Nanobody substitutions against an RlpA-like barrel protein

A proline stood out at the binding site, on a loop just past a strand carrying an aspartate, a glutamate and a cysteine. It belonged to the target, an RlpA-like protein double-psi beta-barrel domain-containing protein from Agaricomycetes incertae sedis. Every structure and outcome described here was computed, and none was measured.

Target sequence: MQFSMIAKFALLSLAASFAHGTPLASGEGQLERRQSYSNARMTWYNADGTGSCGNTVTNSEYIVALDSALYDSGAHCGKSITIEYDGKTAQATIADECPGCPSGGLDLTESLFEHFASLDVGVIYGDWYYN

Starting nanobody (VHH): QVQLVESGGGLVQAGGSLRLSCAASGSISSDNVMGWYRQAPGKQRELVATITSGGSTDYADSVKGRFTISRDNAKNTVYLQMNSLKPEDTAVYYCRHYDYLRGGHRYYWGQGTQVTVSS

Computed backbone of the complex, before any changes:
């Protein structure tokens, strides 16, 4: 009557969730990378003038518009993110809101999108995280 | 090109109501989002409400239960009914139009309409 070592697996489950109990305090950047979005929908827009954060933005800047839930009334305005797609990376700044974007989706300035793919592609699916 | 003209702003006592209108003209796609933002002096613009062409709405927490967004697709006009107004609702209210057509989204602003709520 061997009960399948549930206590050991429960401890392993706690160890697997050790990110809460055994912090990697020496790696502050790693904690920020845990808040990431995978396979996120990314499109582009003509950024012309004032973004919803109140700053003037241009198509040549690396900025993104967040979906409304993540935008959270501007709570993340000015924060930096890293985007990864097809072996390429870029840093960008949150400066606008995209109410038509799905949860975790981004609308990229033209130059930022062009770093990853031709504008004619229209939509890419990549990963991103807060820096 | 899309042009947006807001109207309906003004001076109102606290507890009062106003109805804002934003008429869109130009090359209006059938699939779009329209919304209202506001900006008080010295503050960032904030989203107030959005509505899709299909009628789905979203509201900032600060206005839920007091403000109602609606639209008339035949007139390309969006409305904001503002009830139980408070002095903290004092701001310039901006209409925004979001064009999500394939091959380059475009976002447009109106000129703004002033709402002043006196105590």
């Amino acid at each position: 009557m061997q009960f399948s070592m549930i206590a050991k697996f429960a401890l392993l489950s706690l160890a697997a969730s050790f990110a809460h109990g055994t912090p990697l305090a020496s790696g502050e950047g790693q904690l920020e990378r845990r808040q990431s979005y995978s396979n996120a929908r990314m499109t582009w827009y003509n950024a012309d003038g004032t973004g919803s954060c109140g700053n003037t933005v241009t198509n040549s800047e690396y900025i993104v518009a967040l979906d409304s839930a993540l935008y959270d009334s501007g709570a993340h305005c000015g924060k930096s993110i890293t985007i990864e797609y097809d072996g390429k990376t870029a840093q960008a700044t949150i400066a606008d809101e995209c109410p038509g974007c799905p949860s975790g989706g981004l609308d990229l300035t033209e130059s930022l999108f062009e770093h990853f793919a031709s504008l004619d592609v229209g939509v890419i699916y990549g990963d991103w995280y807060y820096n | 090109q899309v042009q947006l003209v807001e109207s309906g702003g003004g001076l109102v006592q606290a507890g009062g109501s106003l109805r804002l209108s934003c008429a869109a003209s130009g090359s209006i796609s059938s699939d779009n989002v329209m919304g209202w933002y506001r900006q008080a002096p010295g503050k960032q613009r904030e989203l107030v409400a959005t509505i899709t062409s299909g009628g789905s709405t979203d509201y900032a927490d600060s206005v839920k239960g007091r403000f109602t967004i609606s639209r008339d697709n035949a007139k390309n006009t969006v409305y904001l009914q503002m009830n139980s107004l408070k002095p903290e609702d004092t701001a310039v209210y901006y209409c925004r139009h979001y064009d999500y057509l394939r091959g380059g989204h475009r976002y447009y602003w109106g000129q703004g309409t002033q709402v002043t709520v006196s105590s």

Residues were numbered sequentially along each chain, not by an antibody scheme. In the starting model, binder Val33, Thr50 and Tyr98 gathered around that proline, target Pro99. The binder's third complementarity-determining loop (CDR3) ran along target Thr43 to Asn46 and reached target Asp96 and Asp107, while its framework residues Tyr37, Gln44 and Trp109 added hydrogen bonds. Each design was made from, and compared with, the best one so far, called the baseline.

1. The substitution p.Arg96Ala was predicted to diminish binding greatly. Binder Arg96, at the base of CDR3, had formed a salt bridge with target Asp96. Alanine had neither the charge nor the reach for that pairing, which probably explained why the nanobody could no longer be placed with confidence. The starting design remained the baseline.

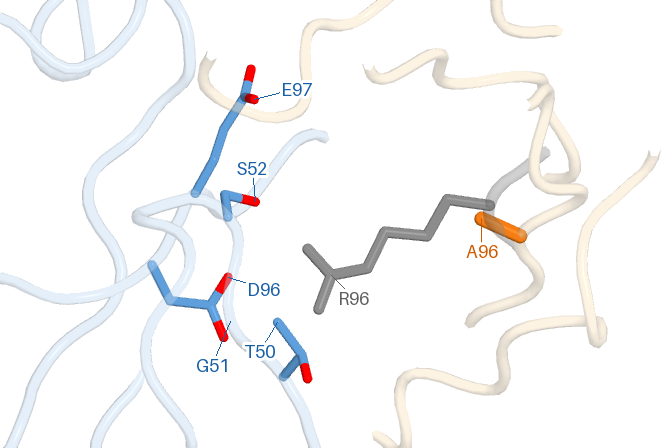
The p.Arg96Ala site, with the old side chain in gray, the new one in orange, and target Thr50, Gly51, Ser52, Asp96 and Glu97 in blue. In every panel, a dashed line is a polar contact in that particular model; the description keeps to bonds found in a majority of the models.

2. With p.Tyr107Asn came a large predicted loss. In CDR3, binder Tyr107 had rested against target Tyr45 and Asp96 and hydrogen-bonded to target Asp107. The variant gave no reliable complex. Asparagine could form hydrogen bonds in principle, but it was presumably too short to span the same distance and offered no ring for packing.

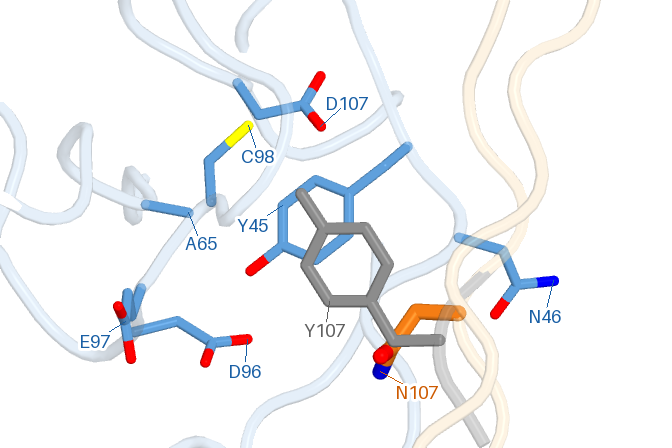
The p.Tyr107Asn substitution among target Tyr45, Ala65, Asp96 and Asp107.

3. The calculation strongly disfavored p.Arg96Tyr. The salt bridge to target Asp96 was no longer possible, and the binding orientation became uncertain. Since a large neutral side chain had fared as poorly as a small one, bulk alone seemed no replacement for arginine's charge.

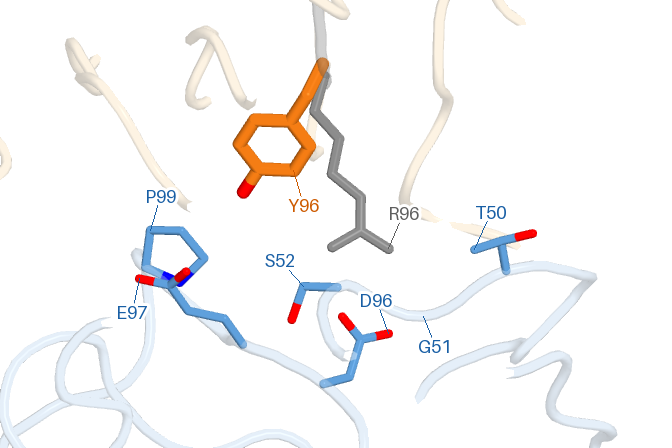
The p.Arg96Tyr variant laid onto the earlier design's pose, near target Ser52, Asp96, Glu97 and Pro99.

4. For p.Tyr100Gln, the predicted loss was large. Binder Tyr100 in CDR3 had lain against target Cys98 and Gly100, on either side of the proline, and hydrogen-bonded to the backbone of that glycine. No dependable arrangement emerged with glutamine. A flexible amide was probably a poor stand-in for a flat ring that both covered the loop and held a polar group in place.

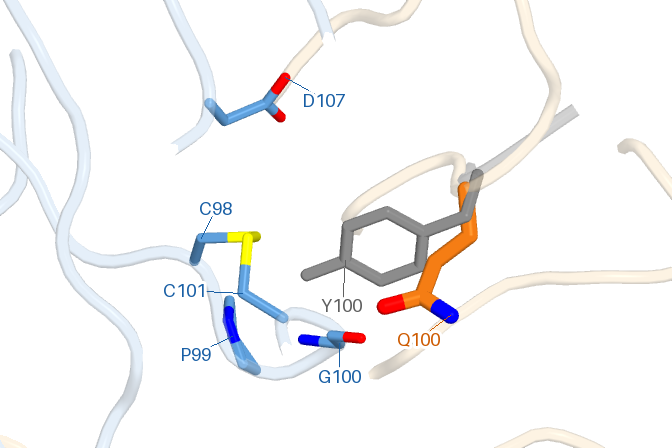
A view of p.Tyr100Gln beside target Cys98, Pro99, Gly100 and Cys101.

5. The p.Gly104Ser design left predicted binding about the same. Binder Gly104 in CDR3 had only grazed target Trp44, and serine did likewise. The small added side chain appeared to be tolerated without finding anything useful to do, and it was not carried forward.

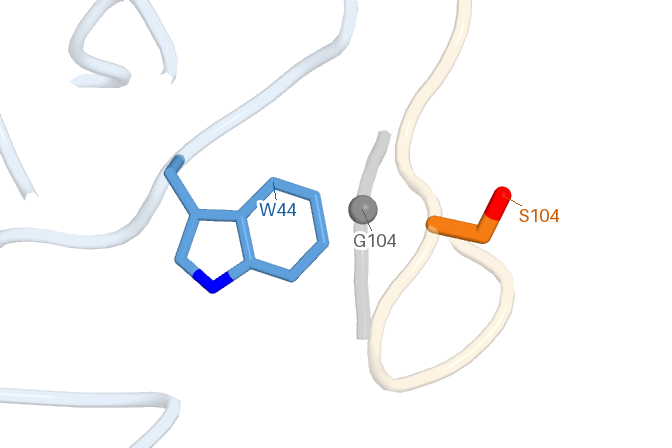
The p.Gly104Ser site and target Trp44, with the old binder laid onto the new pose.

6. Introducing p.Arg96Glu was predicted to diminish binding sharply. Where arginine had paired with target Asp96, glutamate produced no trustworthy placement. In the original orientation it would have brought a negative charge toward target Asp96 and Glu97. Repulsion was plausible, although the neutral replacements suggested that losing the salt bridge was damaging enough.

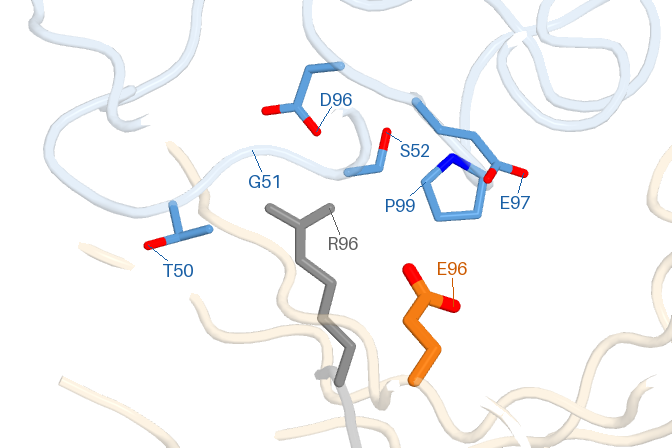
The p.Arg96Glu substitution with target Ser52, Asp96, Glu97 and Pro99.

7. The substitution p.Val33Leu was predicted to boost binding. Binder Val33 in CDR1 had touched target Pro99. Leucine kept that contact, and binder Leu47 in the framework now met the proline too. The extra carbon probably allowed a snugger nonpolar enclosure of the proline ring. This design became the baseline.

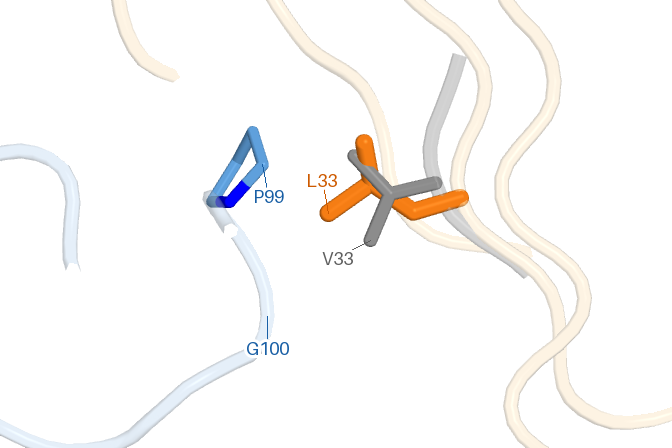
A view of p.Val33Leu next to target Pro99 and Gly100.

8. With p.Leu33Phe came a large predicted loss. Phenylalanine still met target Pro99, as leucine had, and extended to target Gly100, but binder Leu47 lost its contact with the proline. The rigid ring may have disturbed the fit of its neighbors even as it touched more of the target. Leu33 was retained.

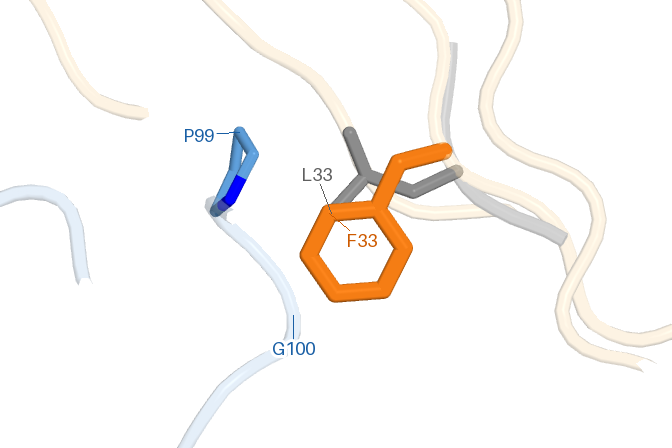
The p.Leu33Phe substitution beside target Pro99 and Gly100.

9. The calculation was essentially indifferent to p.Arg102His. Neither arginine nor histidine at this CDR3 position made a lasting contact with the target, which was consistent with a change in size and charge having so little effect. The baseline kept Arg102.

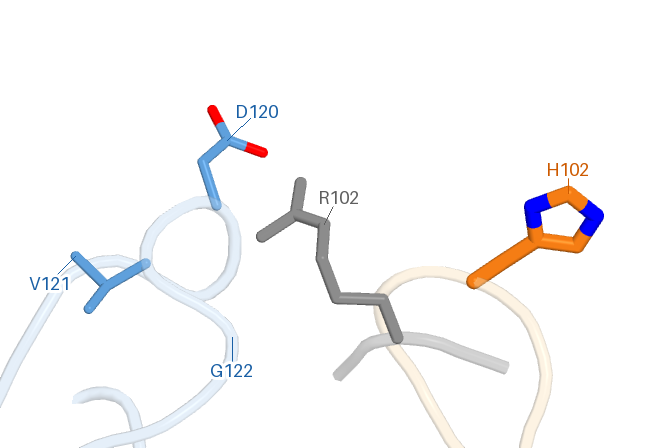
The p.Arg102His site with target Asp120, Val121 and Gly122.

10. The p.Tyr107Lys design was strongly disfavored by the calculation. In the baseline, binder Tyr107 sat against target Tyr45, Ala65 and Asp96 and hydrogen-bonded to target Asp107. With lysine, no convincing complex was found. A positive charge might have seemed suited to the nearby aspartates, but it apparently could not make up for the ring and its hydroxyl.

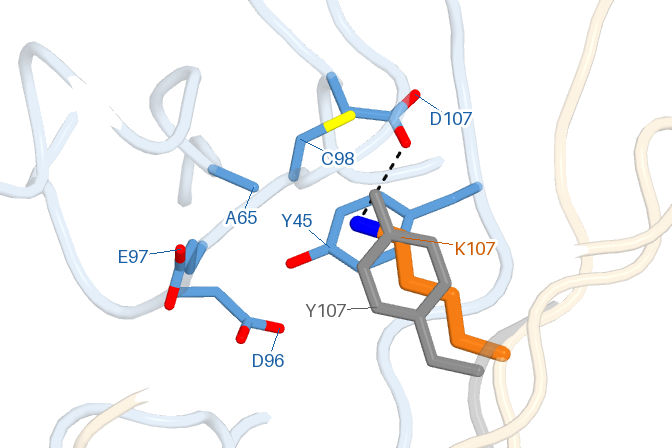
A view of p.Tyr107Lys among target Tyr45, Ala65, Asp96 and Asp107.

11. Introducing p.Leu33Tyr gave a predicted loss. Like phenylalanine, tyrosine touched target Gly100 as well as Pro99, while binder Leu47 came away from the proline. The shared pattern suggested that an aromatic ring fitted this spot less well than leucine. The contacts did not explain why tyrosine cost less than phenylalanine.

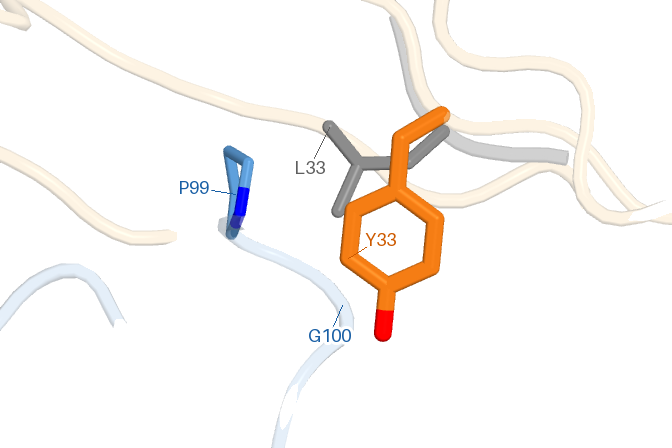
The p.Leu33Tyr site next to target Pro99 and Gly100.

12. The substitution p.Tyr107Trp was predicted to diminish binding greatly. Tyrosine's seat against target Tyr45, Ala65 and Asp96 gave way to an uncertain placement of the whole binder. Aromatic character was evidently not sufficient. The indole may have been too wide, and its nitrogen poorly positioned to inherit the hydrogen bond to target Asp107.

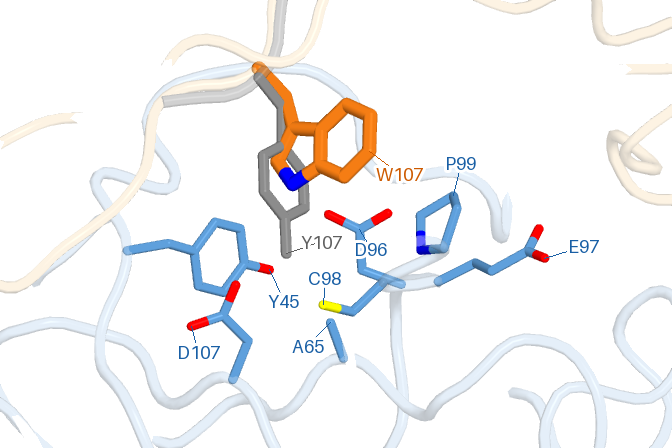
The p.Tyr107Trp substitution with target Tyr45, Ala65, Asp96, Cys98 and Asp107.

13. A large predicted loss followed p.Tyr107Arg. Arginine offered a flat, charged group able to donate hydrogen bonds, yet no reliable model showed it taking over tyrosine's contacts with target Tyr45, Ala65, Asp96 and Asp107. Together with lysine, it suggested that this acidic patch called for a particular shape more than for an opposite charge.

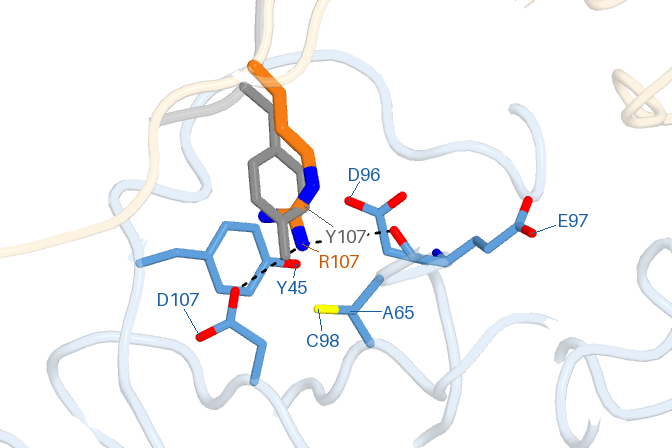
A view of p.Tyr107Arg near target Tyr45, Ala65, Asp96 and Asp107.

14. The calculation heavily disfavored p.Tyr98Ile. At this CDR3 position, isoleucine touched target Pro99 as tyrosine had, but binder Leu47 lost its hold on the proline. New hydrogen bonds appeared, from the backbone of binder Arg45 to target Tyr71 and from binder Arg96 to the backbone of target Glu97, without rescuing the design. A branched side chain probably cradled the proline less well than a flat ring and let the interface shift.

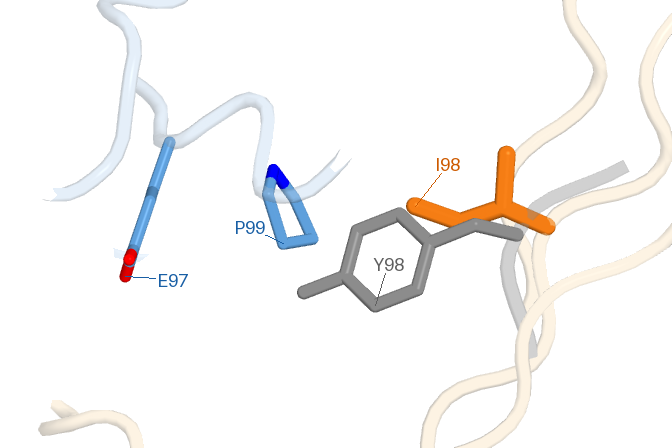
The p.Tyr98Ile substitution beside target Glu97 and Pro99.

15. For p.Tyr107Val, the predicted loss was large. Valine stayed against target Tyr45 and picked up target Ala47, but gave up tyrosine's contacts with target Ala65 and Asp96 and its hydrogen bond to target Asp107. Binder Tyr100 also lost its hydrogen bond to the backbone of target Gly100. The short side chain seemed unable to fill the site, with effects that spread along CDR3.

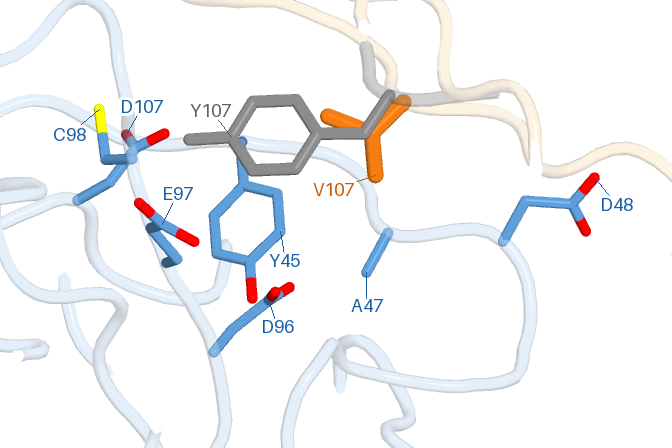
The p.Tyr107Val site among target Tyr45, Ala47, Asp96 and Asp107.

16. The p.Gly103Met design brought a predicted gain. Binder Gly103 in CDR3 had only brushed target Trp44 and Gly122, whereas methionine settled against both and against target Asp120. Elsewhere, binder Gln44 gained a contact with target Cys77. The long, pliable, nonpolar side chain probably covered surface around the tryptophan that glycine had left open. Met103 joined Leu33 in the baseline.

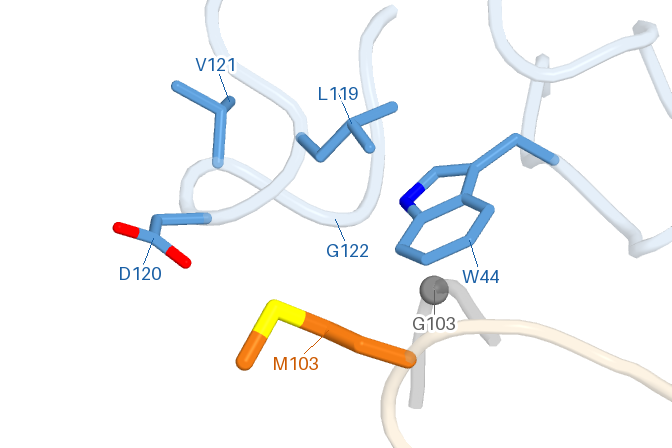
A view of p.Gly103Met with target Trp44, Leu119, Asp120, Val121 and Gly122.

17. The substitution p.Tyr98Phe was favored by the calculation. The ring remained against target Pro99 without its hydroxyl, while binder Tyr37 drew away from target Ser52 and binder Thr50 from target Pro99. These contacts did not account for the gain. One possibility was that phenylalanine kept the aromatic face while avoiding the cost of burying a polar group. Phe98 was carried into the baseline.

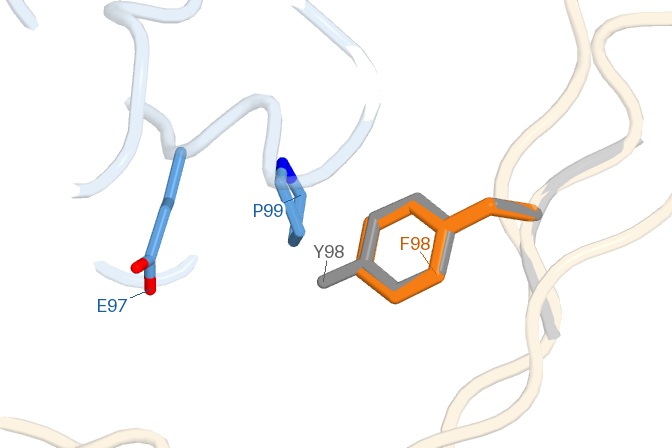
The p.Tyr98Phe site next to target Glu97 and Pro99.

18. Introducing p.Phe98Leu was predicted to diminish binding sharply. Leucine still touched target Pro99, but the surroundings rearranged. Binder Leu47, Tyr100 and Met103 lost their packing against target Pro99, Cys98 and Gly122, respectively. In exchange, binder Arg96 hydrogen-bonded to the backbone of target Glu97, the backbone of binder Met103 bonded to target Trp44, and binder Tyr107 met target Cys98. As with isoleucine, new contacts elsewhere apparently could not replace an aromatic face on the proline, and Phe98 stayed.

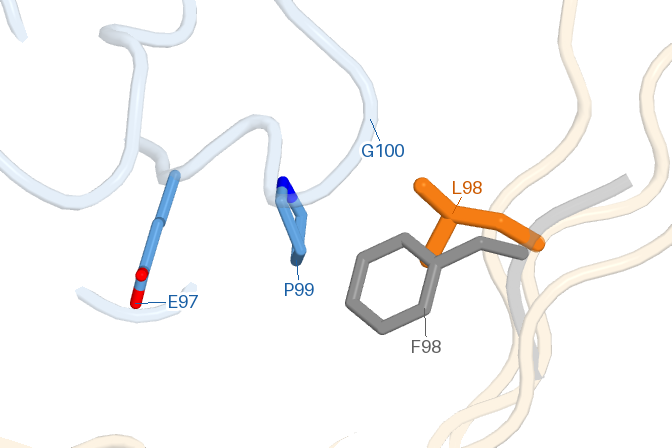
The p.Phe98Leu substitution beside target Glu97, Pro99 and Gly100.

The best design overall was p.Val33Leu + p.Tyr98Phe + p.Gly103Met. It showed a large predicted gain over the starting nanobody, and its interface was modelled with confidence.

Final sequence: QVQLVESGGGLVQAGGSLRLSCAASGSISSDNLMGWYRQAPGKQRELVATITSGGSTDYADSVKGRFTISRDNAKNTVYLQMNSLKPEDTAVYYCRHFDYLRMGHRYYWGQGTQVTVSS

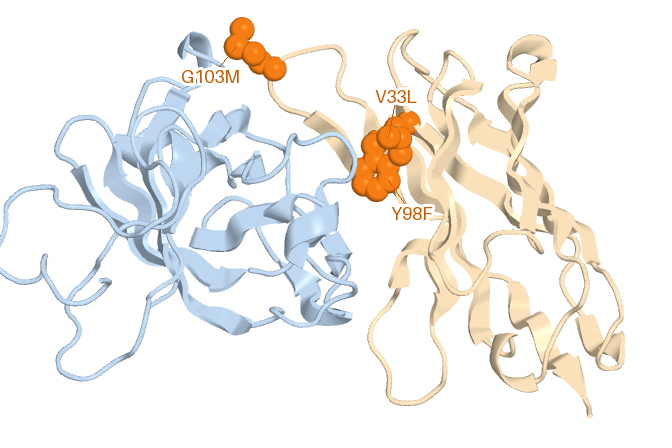
The whole final complex, with the target in pale blue, the binder in pale orange, and the side chains changed by p.Val33Leu + p.Tyr98Phe + p.Gly103Met as orange spheres.

Against this target, the predictions favored a close nonpolar fit around target Pro99, supplied by binder Leu33, Leu47 and Phe98. Position 33 did best with a medium aliphatic side chain and position 98 with an aromatic ring, preferably without a hydroxyl. Every design that lost the contact between binder Leu47 and the proline was disfavored, although Leu47 itself was never varied. Methionine at binder position 103 was preferred to glycine, probably because it reached the surface around target Trp44.

The predictions also favored keeping binder Arg96 for its salt bridge to target Asp96, and binder Tyr107 for its fit against target Tyr45 and its hydrogen bond to target Asp107. Binder Tyr100 looked similarly important along target Cys98 and Gly100, though only glutamine was tried there. Binder His105 retained its hydrogen bonds to target Trp44, Asn46 and Asp107 but went untested, and the substitutions at binder positions 102 and 104 made little difference. The changes to avoid in the binder, by these calculations, were removing or reversing the charge at 96, replacing the tyrosine at 100 or 107, placing an aromatic ring at 33, and trading the ring at 98 for a branched aliphatic side chain.